The target is a DUF3168 domain-containing protein, or possibly one domain of it. Its binding site combines strands, neighbouring loops and a patch of helix.

Target sequence: MKDLSELEFSDLVYEKLENLYKNKPILSNPNTESKFPILELHTPLKSVNLTENGFPIRSTFQISITCWNEKQRQAMKMIDKVDKKLQELNFTRTNTSPAVYDPILQKYGITITFEVCYNSITTSFNLR

The starting design is a 64-residue minibinder with two helices facing the site: VSEELRRQIAEGTAVYLRIHQAIAAVEQSGMSEREKFRRIGRLQREMMPARYVLSELHRREKQQ

Predicted structure:
Amino acid sequence: MKDLSELEFSDLVYEKLENLYKNKPILSNPNTESKFPILELHTPLKSVNLTENGFPIRSTFQISITCWNEKQRQAMKMIDKVDKKLQELNFTRTNTSPAVYDPILQKYGITITFEVCYNSITTSFNLR
Amino acid sequence: VSEELRRQIAEGTAVYLRIHQAIAAVEQSGMSEREKFRRIGRLQREMMPARYVLSELHRREKQQ
């Protein structure tokens, strides 16, 4: 049995996505020195669904990722690539936010949200 | 561009910049990696509404 922390989960997602684009994912907001396209990984949320003797047995993780690019259509294309990568880990995309234009950066961001179930007994992610 | 819209843009920009500065301060601090992770997560969640506010104000400014 092995419980998975939010920090460890974040590291797994980073490792899965780190080679998708030339610019590595960032764990905080992009700034004027950032290079694009880039993925912004948000801090994940963990909900413990089942415990046994105070130990987490089943947990649901939720993570949001903002796809940043020059144009809205280019940011939309990044969604497909992220989808394919995270589907390999049995993640399900549960939301796609409207595009946001950041007028300071002069870039478009689209935030997508994924969910996945973690089983501490099998140490594995489950579909849906 | 109306005086009210200019005021709203200035206020929205100030909020945006304060959150950026707060994130930078956390990154440069001596707190633990776990504490930085939690604080940055909270600030990221605050940043998204600020970005949507600025995005909408920029749209209105372009329409005039």

Every structure and binding effect described here is predicted by computation, not measured. Each new design is built from, and compared with, the best so far, called the working design.

Is the H20Q design worth pursuing? Yes, it is predicted to bind better. On the binder's first helix, histidine rests against target N31, whereas glutamine hydrogen-bonds to the backbone of target P30. Its flexible amide may suit this loop, though contacts also shift elsewhere. H20Q joins the working design.

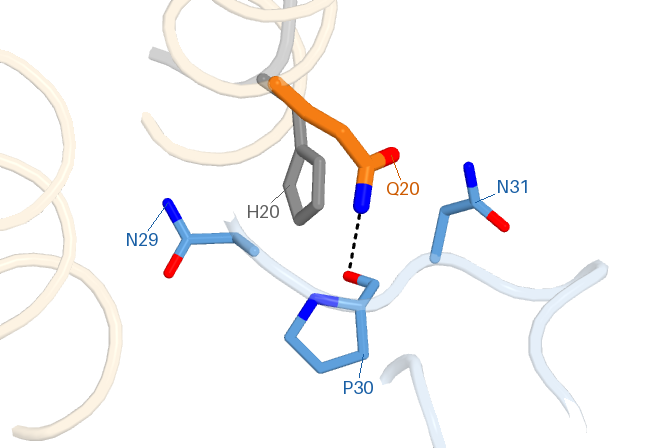
H20Q beside target N29, P30 and N31, with the old side chain gray, the new one orange and target residues blue. Throughout, dashed lines are the polar contacts of just the one model drawn; the text goes by what most predictions agree on, which may be fewer bonds.

True or false: a design with T13I, Y16L and Q20N binds less tightly than the working design. True, predicted binding is far weaker. Along the first helix, I13 gains packing against target I104, and N20 bonds to target N29 instead of P30. L16 still meets target I104 but lacks the tyrosine hydroxyl that bonds to target D102. That loss is a plausible cause, though this design cannot isolate it.

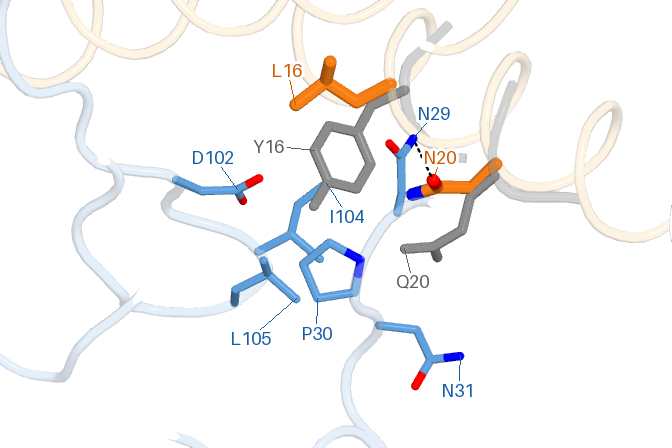
Y16L and Q20N with target N29, P30, N31, D102 and I104.

Does R34E make the binder stickier? No, it is about equally sticky in the model. Neither side chain at this second-helix position holds a steady target contact, which probably explains why reversing the charge matters so little. The working design keeps R34.

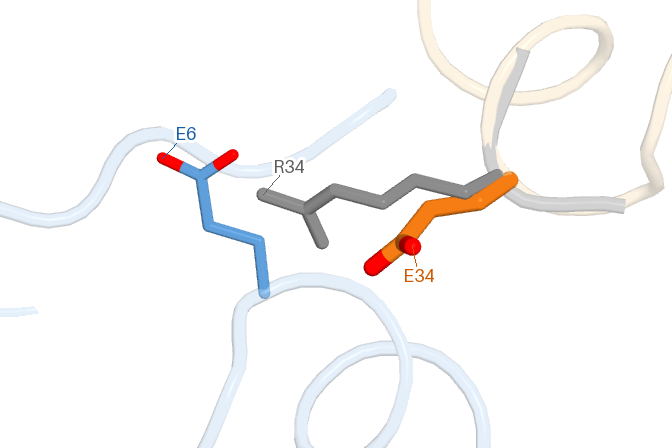
R34E near target E6.

Should M48S be a priority? There is no particular reason, as predicted binding is about the same. Methionine, midway along the second helix, only grazes target H42 and T111. The small serine makes no lasting contact, so little seems to be given up.

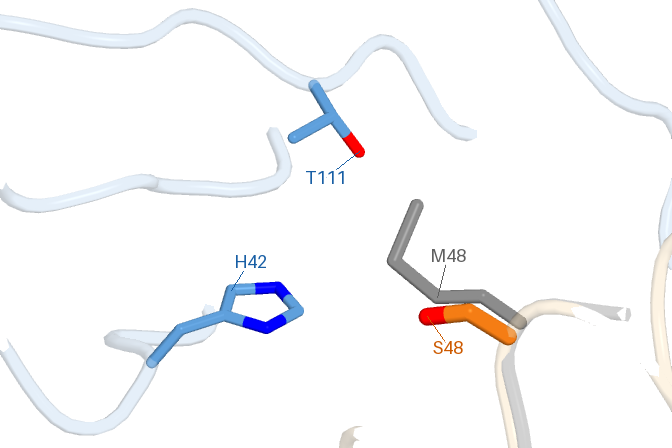
M48S with target H42 and T111.

Is binding impaired by F37V, Q44K and R51H together? Yes, severely in the prediction, which finds no reliable placement for the binder. All three remove substantial second-helix contacts. F37 lies against target L7 and its neighbours, Q44 hydrogen-bonds to target E40 and the backbone of L41 and T43, and R51 forms a salt bridge with target D102. Any of these losses could contribute.

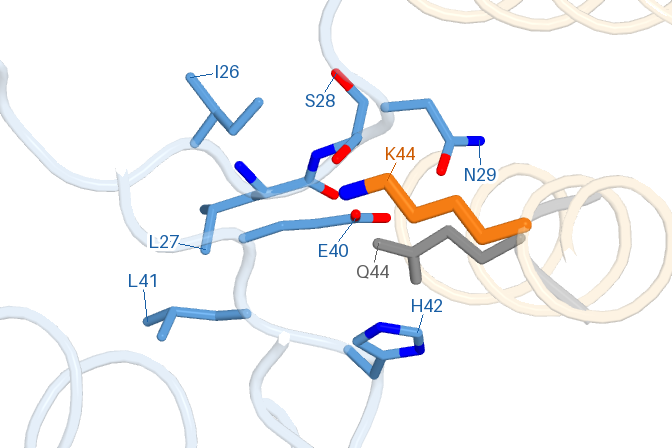
Q44K, laid onto the earlier design's pose, with target S28, E40, L41 and H42.

Is the E33Q design worse at binding than the working design? No, they are predicted to be comparable. Near the start of the second helix, glutamate leans on target L7, while neutral glutamine has no steady partner. Neither that contact nor the negative charge appears important.

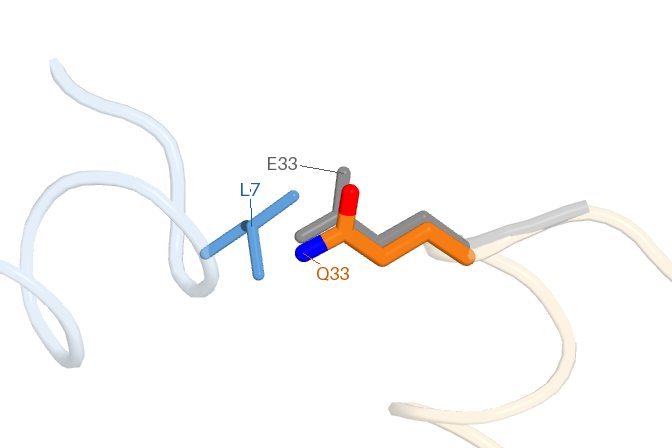
E33Q beside target L7.

Is the R34D design worth pursuing? Not for binding, which is computed to be much the same. Arginine has no stable contact here, and the short aspartate merely brushes target L7, consistent with a position at the interface's edge.

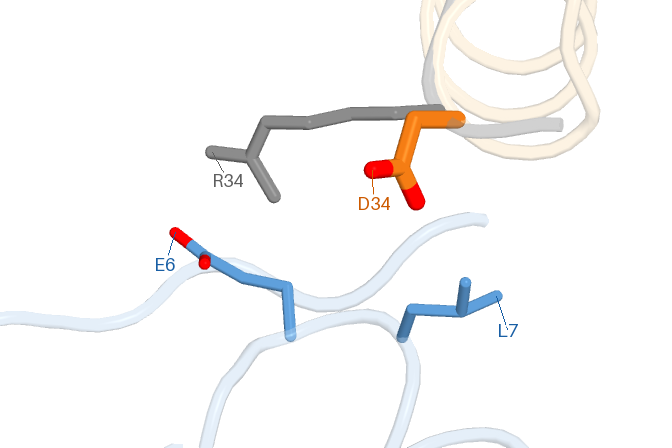
R34D near target E6 and L7.

True or false: E27D, G41N and R51Y together loosen binding. True, and the predicted loss is large, with no trustworthy bound arrangement. Binder E27, on the first helix, hydrogen-bonds to target S28, and aspartate has less reach. On the second, asparagine adds bulk where G41 bonds through its backbone to target T43, and tyrosine lacks the charge that pairs R51 with target D102. Their separate effects are unknown.

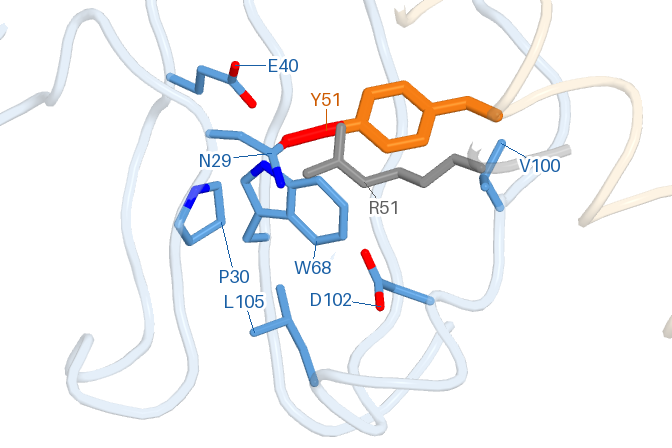
R51Y with target N29, E40, W68 and D102.

Does L54A make the binder stickier? No, it is predicted to be far less sticky. Both leucine and alanine, late in the second helix, touch target P103, so that contact alone does not explain the drop. Contacts rearrange elsewhere, and binder Q44 loses its bond to target E40. Leucine's nonpolar bulk may help seat the whole helix.

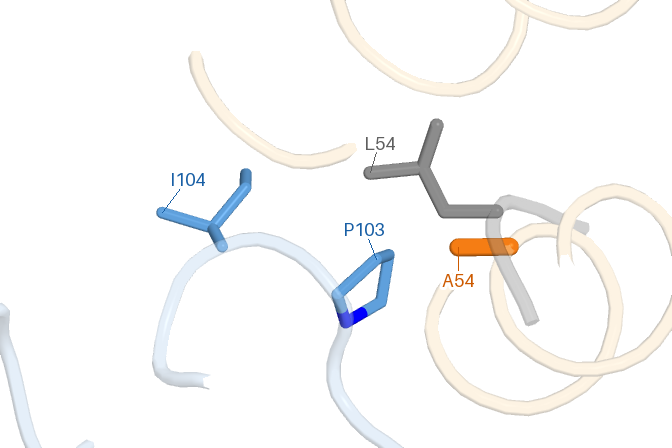
L54A with target P103 and I104.

Should a design with E33R, R34E and F37A be a priority? Yes, predicted binding rises. At the start of the second helix, R33 keeps the contact with target L7 and adds a salt bridge to target D11, while E34 also settles against that leucine. A37 gives up phenylalanine's broad packing but retains the backbone bond to target T43. The new charge pair is an appealing explanation, but no single replacement can take the credit. All three enter the working design.

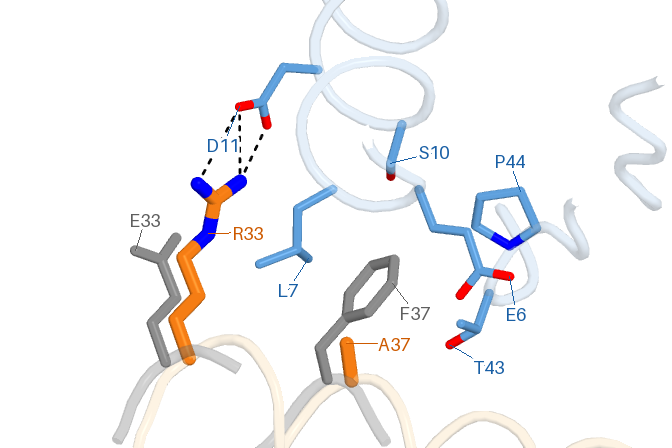
F37A and E33R with target L7, S10, D11 and T43.

Is binding impaired by R45G? No, it is preserved in the model. The binder's second-helix arginine scarcely reaches target L45, and glycine makes no steady contact. Although glycine tends to destabilize helices, no clear cost shows here.

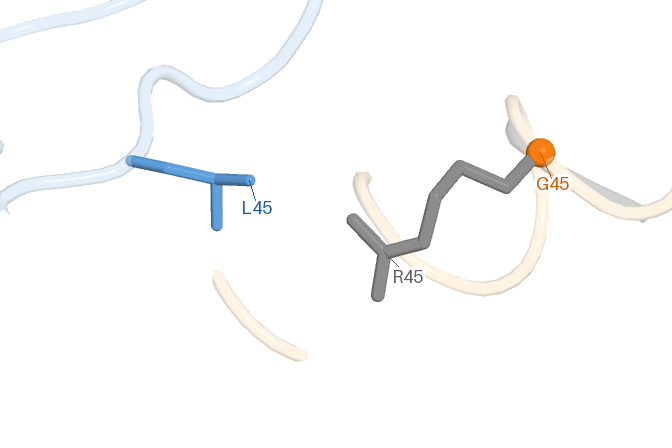
R45G near target L45.

Is the R45F design worse at binding than the working design? No, the predictions are comparable. An aromatic ring might suit target L45, but it fails to turn arginine's glancing touch into stable packing. The binder keeps R45.

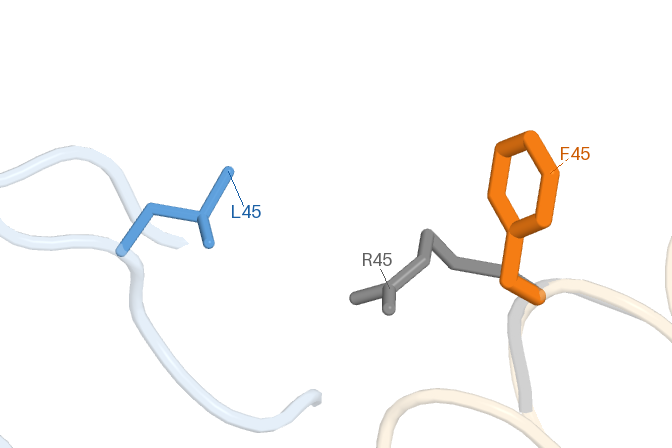
R45F near target L45.

Is the A37R design worth pursuing? Not for binding, which is predicted to stay about level. Arginine keeps alanine's backbone bond to target T43, packs against target L7, L27 and T43, and adds hydrogen bonds to target S10, T43 and the H42 backbone. The cost of immobilizing a long, charged side chain may offset these gains. A37 stays.

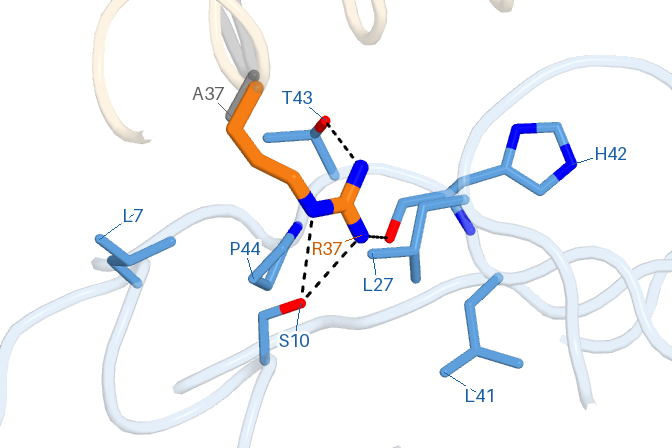
A37R with target L7, S10, L27, H42 and T43.

True or false: the Y16L design binds less tightly than the working design. True, far less tightly by prediction. Leucine keeps the first helix's contact with target I104 but loses both the packing and the hydrogen bond to target D102. Binder R51 also stops packing against target V100 and D102. This replacement alone could account for the earlier drop with T13I and Q20N, and it suggests that nonpolar contact cannot substitute for tyrosine's ring and hydroxyl.

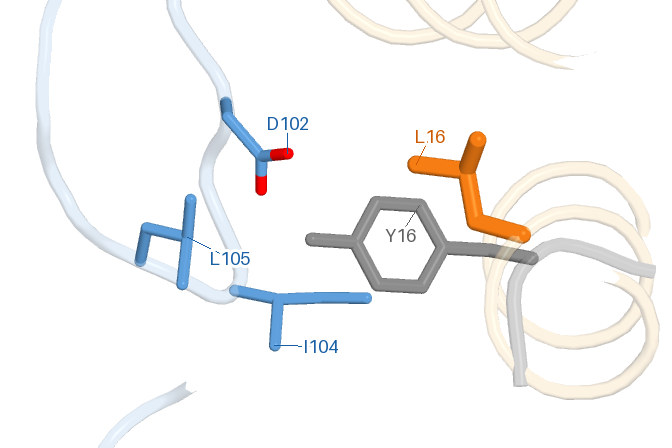
Y16L with target D102, I104 and L105.

Do Q20R, E34S and M48A together make the binder stickier? No, it is modelled as less sticky. Binder Q20 by now only skims the target loop, and arginine restores a bond to the backbone of target P30. On the second helix, however, S34 almost lets go of target L7, and A48 loses methionine's contact with target T111. Lost packing may be responsible, but both positions tolerate changes in the earlier working design, so the cause is uncertain.

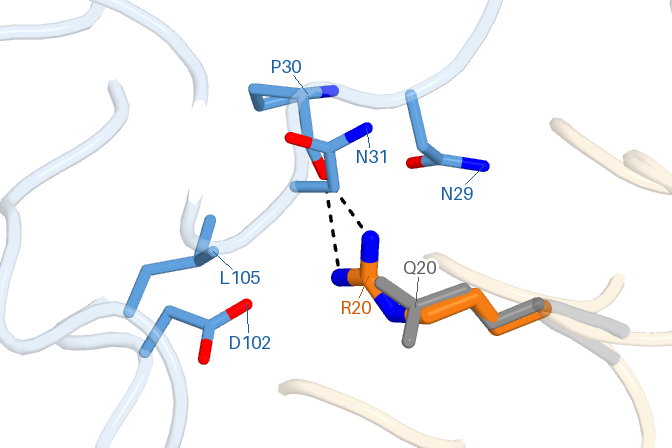
Q20R with target N29, P30 and N31.

Should a design with R33P, M47Y and Y52F be a priority? No, predicted binding falls steeply, and the binder's placement becomes uncertain. Proline removes R33's salt bridge to target D11 and may distort the start of the second helix. Further along, tyrosine puts a rigid ring where flexible M47 meets target N29, while Y52F removes a hydroxyl from a residue hardly touching target V100. The damage cannot be assigned to any one of them.

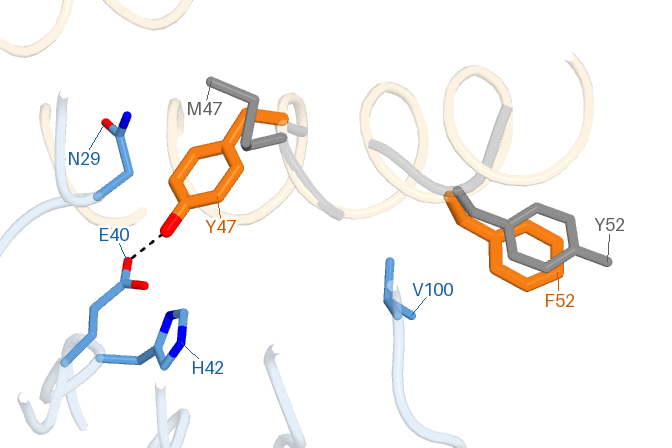
M47Y and Y52F with target N29, E40, H42 and V100.

Is binding impaired by G41S? Yes, it is predicted to weaken. Glycine lets the second helix approach closely enough for a backbone hydrogen bond to target T43. Serine packs against that threonine instead, and binder Q44 loses its bonds to the backbone of target L41 and T43. Even a small side chain seems to hold the helix away.

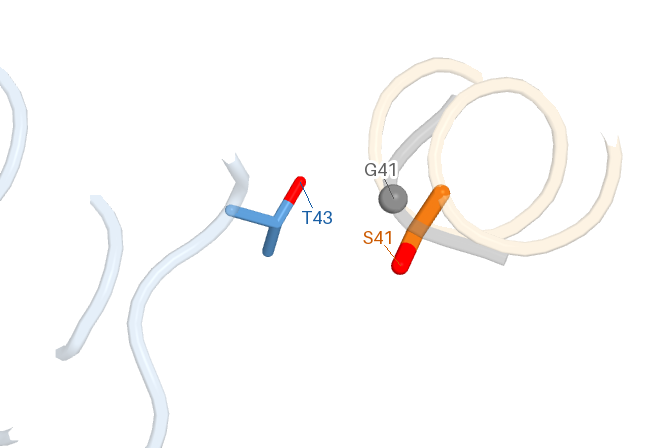
G41S beside target T43.

Is a design with R33I, G41M and R51K worse at binding than the working design? Yes, much worse in the prediction, with no dependable bound structure. On the second helix, isoleucine cannot keep R33's salt bridge to target D11, and methionine probably crowds target T43. Lysine retains R51's charge but lacks the flat, branched tip that helps it engage target N29, W68 and D102. Each could play a part.

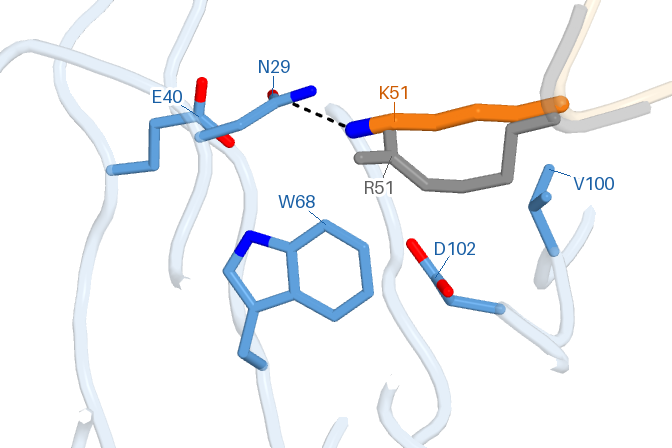
R51K with target N29, E40, W68, V100 and D102.

The best design overall carries H20Q, E33R, R34E and F37A. It has a confidently modelled interface and is predicted to bind far better than the starting design.

Its sequence is: VSEELRRQIAEGTAVYLRIQQAIAAVEQSGMSREEKARRIGRLQREMMPARYVLSELHRREKQQ

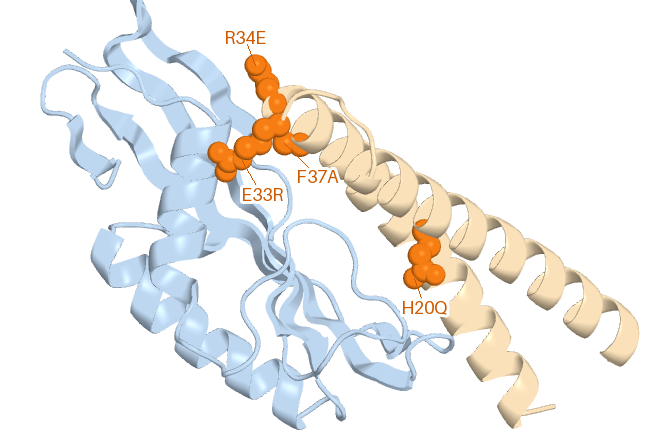
The whole final complex, with the target pale blue, the binder pale orange and side chains that differ from the start as orange spheres.

For this target, the predictions favor tyrosine at binder position 16 to bond with target D102, leucine at 54 against target P103 and I104, and glycine at 41 beside target T43. These have the clearest support, since single replacements weaken predicted binding at each. They also favor glutamine at 20 over histidine, and the combination of R33, E34 and A37, which places a positive charge by target D11.

Binder Q44 and R51 appear to carry the central polar network, the amide bonding to target E40 and nearby backbone, and the arginine pairing with target D102. Both look worth keeping, although neither is replaced alone. Binder position 45 is permissive, and 37 accepts a small or a long side chain, with extra contacts bringing no predicted gain. The changes to avoid are adding bulk at 41, shrinking L54, and trading Y16 for a purely nonpolar side chain such as leucine.